The target is a carboxypeptidase regulatory-like domain-containing protein from Planctomycetaceae, possibly a single domain of it. The binder is a 119-residue nanobody.

Target sequence: MLKLKILSLGILLLAGCGGATDRDATYSVKGKVIYNGSPVAQANVMFVPENGRPASGTSDDQGEFTLTTYTSGDGAQPGEHQVLVTKLEPASPNDPYATRKSLVPEKYGELKTSPLKQSINTGDNSEITIELKD

Starting nanobody: QVQLVESGGGLVQPGGSLRLSCAASGSISDILDMGWYRQAPGEQRESVASMFVNGYIDYADSVKGRFTISRDNAKNTVALQMNSLKPEDTAVYYCHAYVTVGLAFLDYWGQGTQVTVSS

The predicted pose of the binder on its target:
Amino acid sequence: MLKLKILSLGILLLAGCGGATDRDATYSVKGKVIYNGSPVAQANVMFVPENGRPASGTSDDQGEFTLTTYTSGDGAQPGEHQVLVTKLEPASPNDPYATRKSLVPEKYGELKTSPLKQSINTGDNSEITIELKD
Amino acid sequence: QVQLVESGGGLVQPGGSLRLSCAASGSISDILDMGWYRQAPGEQRESVASMFVNGYIDYADSVKGRFTISRDNAKNTVALQMNSLKPEDTAVYYCHAYVTVGLAFLDYWGQGTQVTVSS
């Protein structure tokens, strides 16, 4: 009795890239905030796109900022953004919710009044200047 | 001056539903984002769902498809519909708002509401 030995050839199935991410692509953003020719330290900055998640950051002592959308320093999605900038006098030690004076023109701190717009390109956006004027 | 008032927490069986609500009141110029965080015992506070000023909504991966953030017609109130609840969803849930008061960018937190999912 002759028995044929059938060798099963195992097919190695390579899993393709099956993972979907809900995150939009972001691109590095480094900028500087200038008011009347001087850097603005410790300013809050928000980049608001028409669609997608806003990005935010705080300027350093040199007026320089990076943006975060999802994870620290990952930048912003590409496209047009409206920019908000605020800087307030330091909070009162006794009442951190007391009204604080703005140290930059108030129009830049509101969605309805801020004239600031910035386009973010795919790739590196490392030379952005946000200029505030009286 | 700004207050966040939460409601809707409680005890529910696995697979059940709860609806959380949060109302922001006070002298608010803009709500830049508003949403929900949670903290389970021994864990860091984590974002659950956020709604941004431009209408963008972000969910934690662990709740996508089960939780829905919404606002009512007044833009100062958000709700979190929590369906298909699991024991892992047990936490204190905090309302959070990032707002402008005048021109200050300020974070406000609610006091938290307990959600317990247990048989």
């Amino acid at each position: 009795m002759l028995k044929l030995k059938i060798l099963s050839l195992g097919i190695l199935l390579l899993a393709g890239c099956g993972g979907a991410t809900d995150r939009d692509a972001t691109y590095s953003v480094k900028g500087k905030v200038i008011y009347n020719g001087s850097p603005v330290a410790q300013a809050n900055v928000m980049f608001v796109p028409e669609n997608g998640r806003p990005a935010s950051g705080t300027s350093d002592d040199q007026g320089e900022f990076t943006l975060t959308t999802y994870t620290s320093g990952d930048g912003a999605q590409p496209g047009e953004h409206q920019v908000l900038v605020t800087k307030l006098e330091p909070a009162s030690p006794n009442d951190p919710y007391a009204t604080r004076k703005s140290l930059v023109p108030e129009k830049y701190g509101e969605l309805k009044t801020s004239p600031l717009k910035q386009s973010i390109n795919t790739g590196d956006n490392s030379e952005i200047t946000i200029e505030l004027k009286d | 001056q700004v207050q966040l008032v939460e409601s809707g927490g409680g005890l529910v069986q696995p697979g059940g539903s709860l609806r959380l609500s949060c109302a922001a009141s006070g002298s608010i110029s803009d709500i830049l984002d508003m949403g929900w965080y949670r903290q389970a015992p021994g864990e860091q506070r984590e974002s659950v769902a956020s709604m941004f000023v431009n209408g963008y909504i972000d969910y934690a991966d662990s709740v996508k498809g089960r939780f829905t953030i919404s606002r009512d017609n007044a833009k100062n109130t958000v709700a979190l519909q929590m369906n298909s609840l699991k024991p892992e969803d047990t936490a204190v849930y905090y309302c959070h708002a990032y707002v402008t008061v005048g021109l200050a960018f300020l974070d406000y937190w609610g006091q938290g509401t307990q959600v317990t999912v247990s048989s």

The site combines a largely nonpolar strand surface (Met46, Val48, Leu84, Thr86) with loops bearing Arg53, Pro54, Glu110 and Leu111. Numbering is sequential along each chain and follows no antibody scheme. All structures, and all judgments that binding rises, falls or holds, are computed rather than measured.

## Candidate 1: position 103

The variant assessed has glycine in place of Leu103 in CDR3, and its predicted binding is stronger than the starting design's. Leucine rests against target Glu106, Gly109 and Glu110, whereas glycine only grazes Thr86 and Glu110. The binder shifts, and its Asp30 gains a hydrogen bond to the target's Leu111 backbone. Removing bulk may allow better seating. This design becomes the baseline.

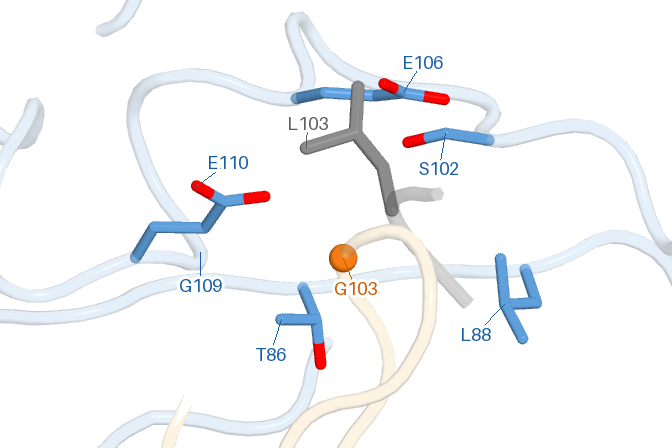
Glycine in place of Leu103 near target Glu106, Gly109 and Glu110, with the old residue gray, the new orange and the target blue. Dashes in these pictures mark polar contacts in a single prediction; some don't hold up in repeat predictions, and the text doesn't count them.

## Candidate 2: position 53

With serine in place of Val53 in CDR2, modelled binding comes out stronger than the baseline's. Valine leans on target Leu111; serine merely brushes it and Val48. Binder Leu32 now packs against Leu111, suggesting that the smaller residue makes room. The mutation is kept.

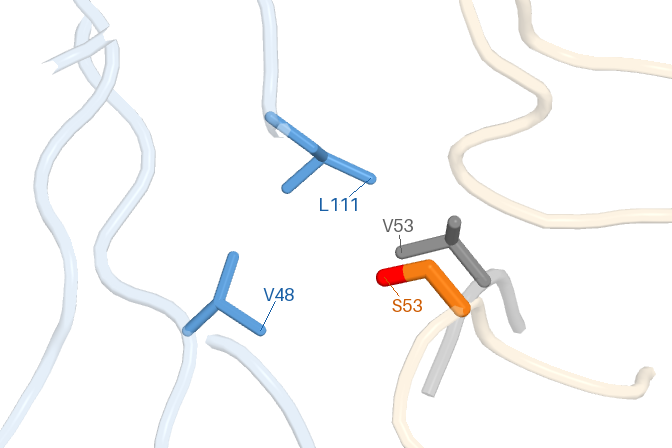
Serine in place of Val53, with target Val48 and Leu111.

## Candidate 3: positions 53, 57 and 58

The predicted effect of valine in place of Ser53, threonine in place of Ile57 and glutamate in place of Asp58 is negative. Within CDR2, valine regains target Leu111, position 57 still lacks a steady partner, and glutamate adds packing to the salt bridge with target Arg53. Undoing the previous gain is a plausible cause, though not isolated here. The baseline stands.

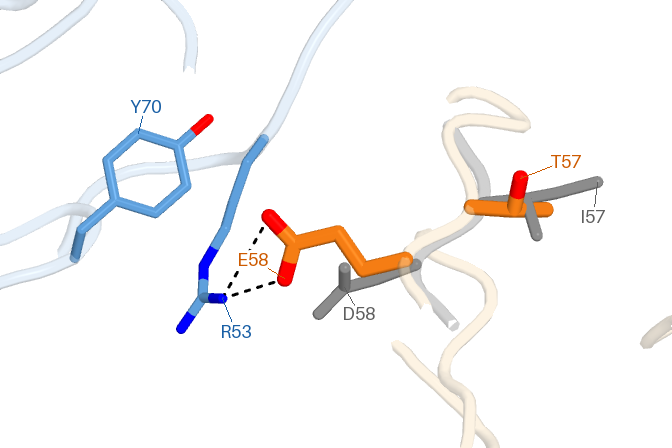
Glutamate in place of Asp58 and threonine in place of Ile57, with target Arg53 and Tyr70.

## Candidate 4: positions 33, 52 and 58

For glutamate in place of Asp33, tyrosine in place of Phe52 and glutamate in place of Asp58, predicted affinity is essentially unaltered. Position 33 in CDR1 makes no lasting contact either way. The ring at 52 keeps target Pro54 but trades Arg53 for Leu12. Binder Glu58 preserves the salt bridge, and framework Asp61 gains a hydrogen bond to target Thr21. None of these conservative mutations is adopted.

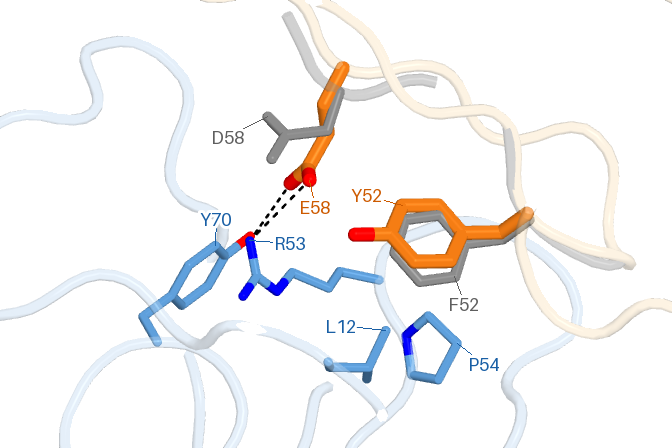
Tyrosine in place of Phe52 and glutamate in place of Asp58, with target Leu12, Arg53 and Pro54.

## Candidate 5: position 103

With histidine in place of Gly103, computed affinity decreases relative to the baseline. Where glycine only skims the surface, histidine packs against target Glu106 and hydrogen-bonds to Glu110. The binder moves, gaining polar contacts with target Arg23 and Arg53, while its Ser29 loses hold of Glu110. The new contacts apparently fail to repay the displacement, and glycine stays.

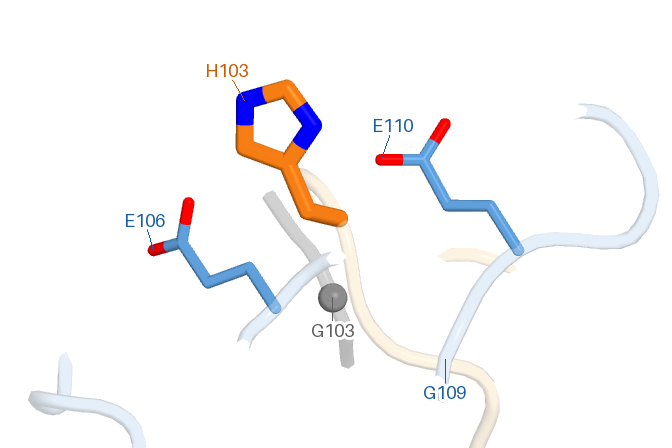
Histidine in place of Gly103, with target Glu106, Gly109 and Glu110.

## Candidate 6: position 103

Put simply, serine in place of Gly103 is expected to make the binder stick far less tightly. No reliable pose emerges, so contacts cannot explain the loss. The loop may need glycine's small size or backbone freedom, and the baseline is retained.

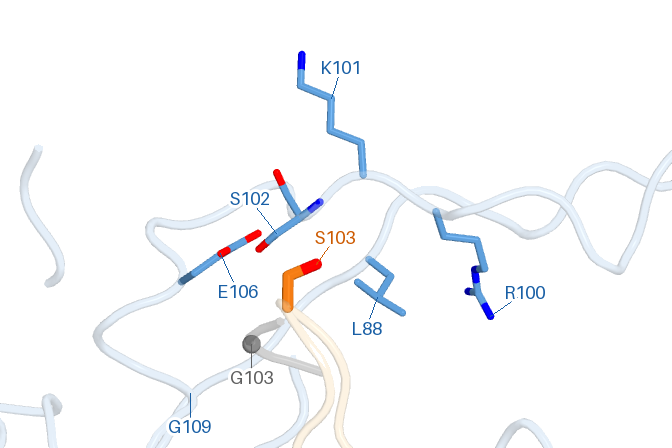
Serine in place of Gly103, overlaid on the baseline's pose near target Leu88, Glu106 and Gly109.

## Candidate 7: position 103

Here the variant has aspartate in place of Gly103, and its predicted binding is far weaker than the baseline's. Again the binder cannot be placed with confidence. Repulsion from target Glu106 and Glu110 could contribute, but neutral serine also fares badly, which points to the loss of glycine itself. The mutation is dropped.

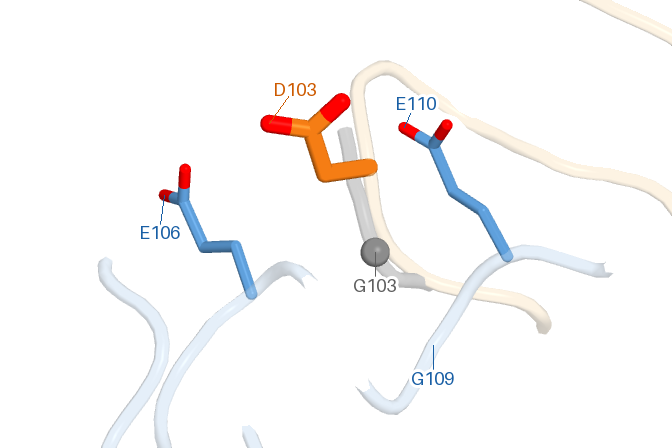
Aspartate in place of Gly103, with target Glu106, Gly109 and Glu110.

## Candidate 8: positions 98, 102 and 107

With phenylalanine in place of Tyr98, arginine in place of Gly102 and asparagine in place of Asp107, all in CDR3, modelled binding comes out weaker. The ring at 98 still sits against target Met46, and arginine, like glycine, makes only glancing contacts. Position 107 loses its hydrogen bond to the target's Gly10 backbone. No single mutation can be blamed, and none is kept.

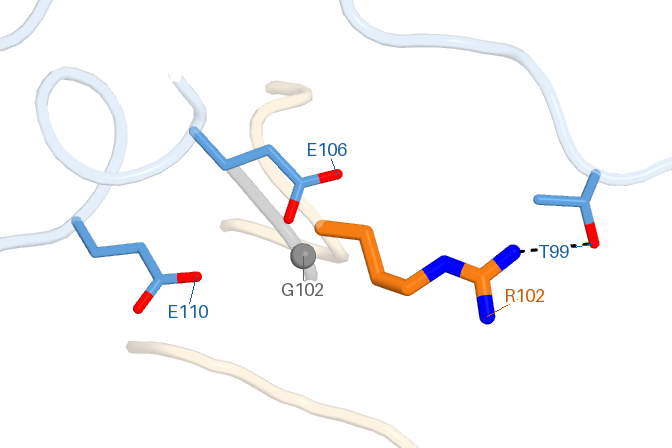
Arginine in place of Gly102, with target Thr99, Glu106 and Glu110.

## Candidate 9: positions 58, 98 and 101

The predicted effect of glutamate in place of Asp58, histidine in place of Tyr98 and alanine in place of Val101 is positive. The longer glutamate lies against target Arg53 while keeping the salt bridge. Histidine touches target Met46 more lightly than tyrosine, and position 101 remains without steady contact. Elsewhere, binder Asp30 packs against target Glu110, and binder Thr100 gains a hydrogen bond to the target's Gly109 backbone. Credit belongs to the set, and all three enter the baseline.

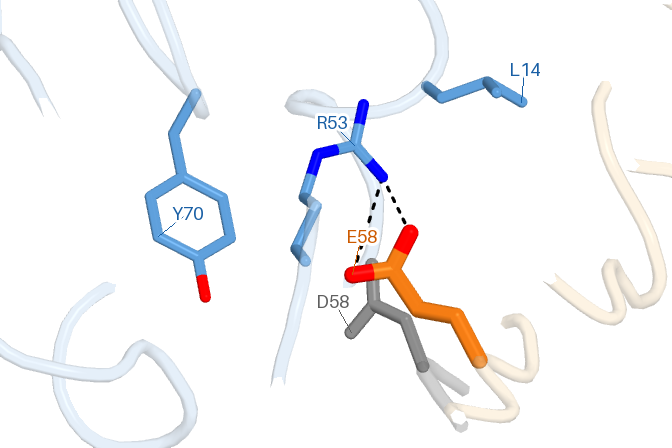
Glutamate in place of Asp58, with target Leu14, Arg53 and Tyr70.

## Candidate 10: position 57

For alanine in place of Ile57, computed affinity is about unchanged. Neither residue steadily engages the target, and binder Asn54 loses its packing against target Val48 at no evident cost. The baseline keeps isoleucine.

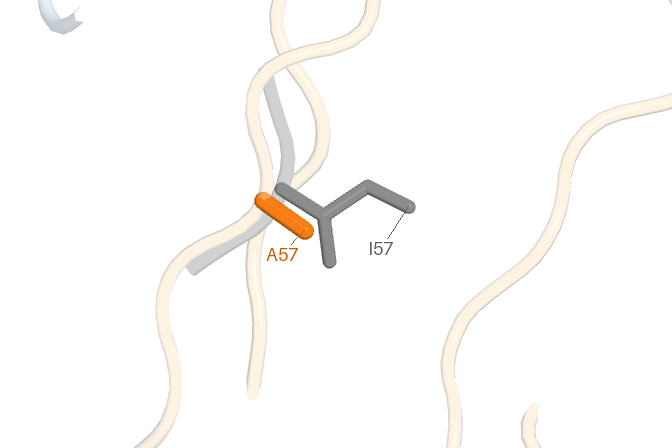
Alanine in place of Ile57, with no target residue close enough to draw.

## Candidate 11: position 58

With tyrosine in place of Glu58, predicted affinity falls below the baseline's. The salt bridge and packing with target Arg53 give way to a faint touch, and the contacts recently gained by binder Asp30 and Thr100 disappear. A neutral ring seems a poor substitute for a carboxylate opposite arginine. Glutamate stays.

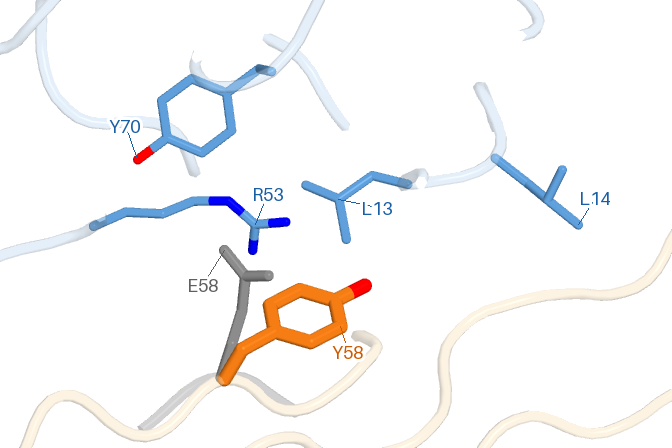
Tyrosine in place of Glu58, with target Arg53 and Tyr70.

## Candidate 12: position 103

In short, histidine in place of Gly103, now on the updated baseline, is expected to loosen binding. Glycine lightly contacts target Thr86, Lys87 and Leu88, while histidine hydrogen-bonds to Glu106 and Glu110. Binder Phe105 gains target Val45, but binder Asp30 and Asn54 lose packing contacts and Thr100 loses its hydrogen bond. Local gains again appear to cost fit elsewhere, so glycine remains.

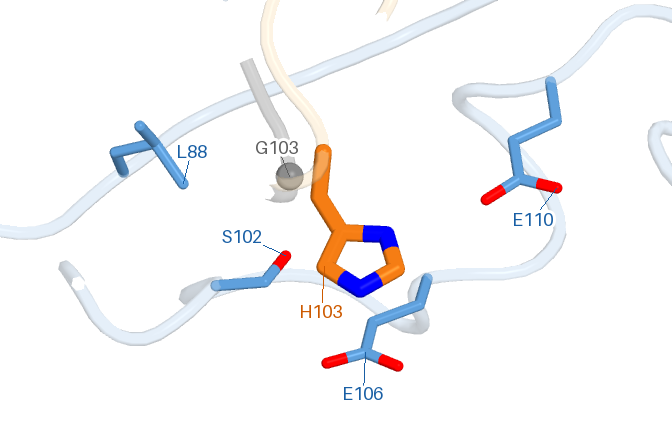
Histidine in place of Gly103, with target Leu88, Glu106 and Glu110.

## Candidate 13: positions 50, 103 and 107

This variant carries aspartate in place of Ser50, leucine in place of Gly103 and glycine in place of Asp107, and its predicted binding is far weaker. It yields no dependable pose and is discarded. Binder positions 50 and 107 have no steady target partners in the baseline. Losing Gly103 fits earlier results, although the other mutations may contribute.

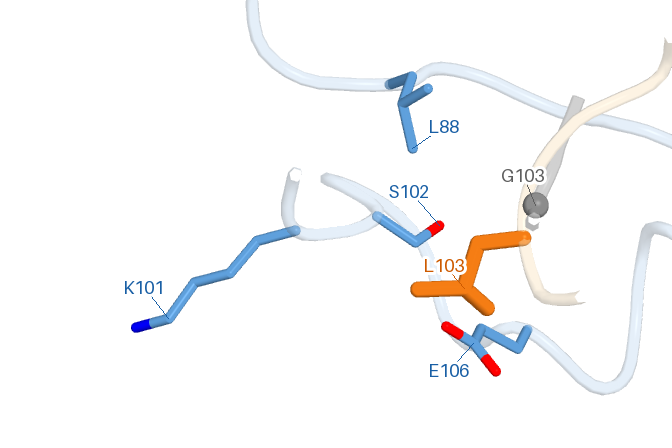
Leucine in place of Gly103, overlaid on the baseline's pose near target Leu88, Lys101 and Glu106.

## Candidate 14: position 52

With tyrosine in place of Phe52 alone, modelled binding comes out about equal to the baseline's. Both rings rest on target Pro54, a common pairing of aromatic and proline rings. The hydroxyl appears to add little, and phenylalanine is retained.

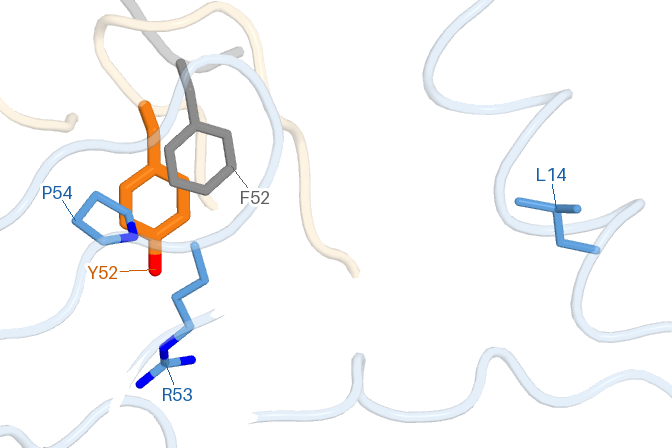
Tyrosine in place of Phe52, with target Leu14, Arg53 and Pro54.

## Candidate 15: position 52

The computed effect of leucine in place of Phe52 is strongly negative. Its placement is too uncertain for contacts to be read. Since tyrosine is tolerated, target Pro54 probably needs a flat aromatic partner rather than just a hydrophobic one. The baseline stands.

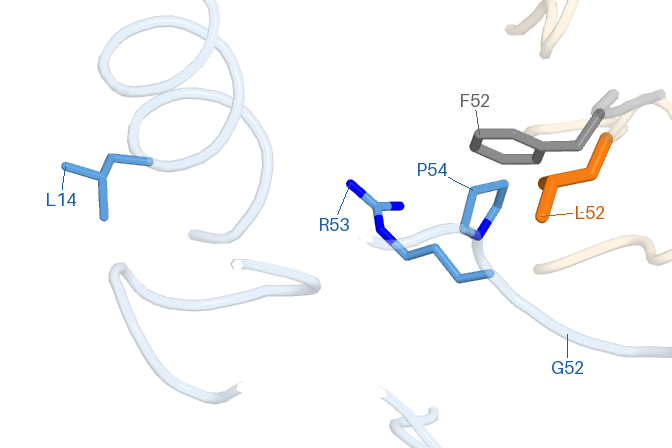
Leucine in place of Phe52, with target Gly52, Arg53 and Pro54.

## Candidate 16: position 107

For arginine in place of Asp107, predicted affinity is effectively unaltered. Neither side chain holds a steady target contact, which may explain why charge reversal is tolerated. Binder Asp30 gains a salt bridge to target Lys112 without clear benefit, and the mutation is not adopted.

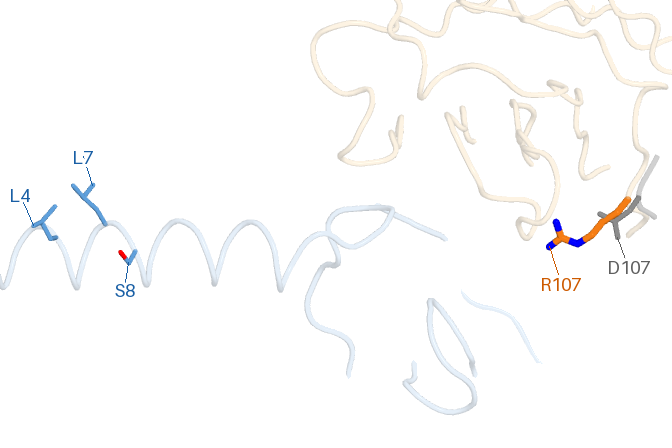
Arginine in place of Asp107, with target Leu4, Leu7 and Ser8.

## The resulting design

Candidate 9 is the best overall, with a confidently modelled interface and predicted binding far stronger than at the start. It carries Ser53, Glu58, His98, Ala101 and Gly103.

Final nanobody: QVQLVESGGGLVQPGGSLRLSCAASGSISDILDMGWYRQAPGEQRESVASMFSNGYIEYADSVKGRFTISRDNAKNTVALQMNSLKPEDTAVYYCHAHVTAGGAFLDYWGQGTQVTVSS

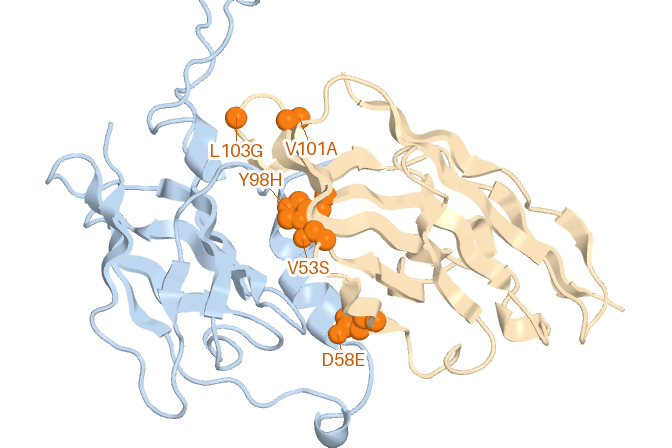
The final complex, with the target pale blue, the binder pale orange and side chains that differ from the start as orange spheres.

In CDR2, the predictions favor an aromatic ring at 52 against target Pro54, an acid at 58 opposite target Arg53, and serine over valine at 53. In CDR3, they favor glycine at 103 over every alternative tried.

Other modelled contacts come from residues never mutated. Binder Leu32 and Phe105 supply hydrophobic packing around target Met46, and binder Tyr56 covers target Gly52 and Arg53. Binder Asp30, Asn54 and Thr100 hydrogen-bond to the target's backbone, while framework Lys64 pairs with target Asp22.

Binder positions 57 and 107 appear more permissive. The predictions argue against adding a side chain at 103, losing the ring at 52 or trading the acid at 58 for a neutral aromatic residue.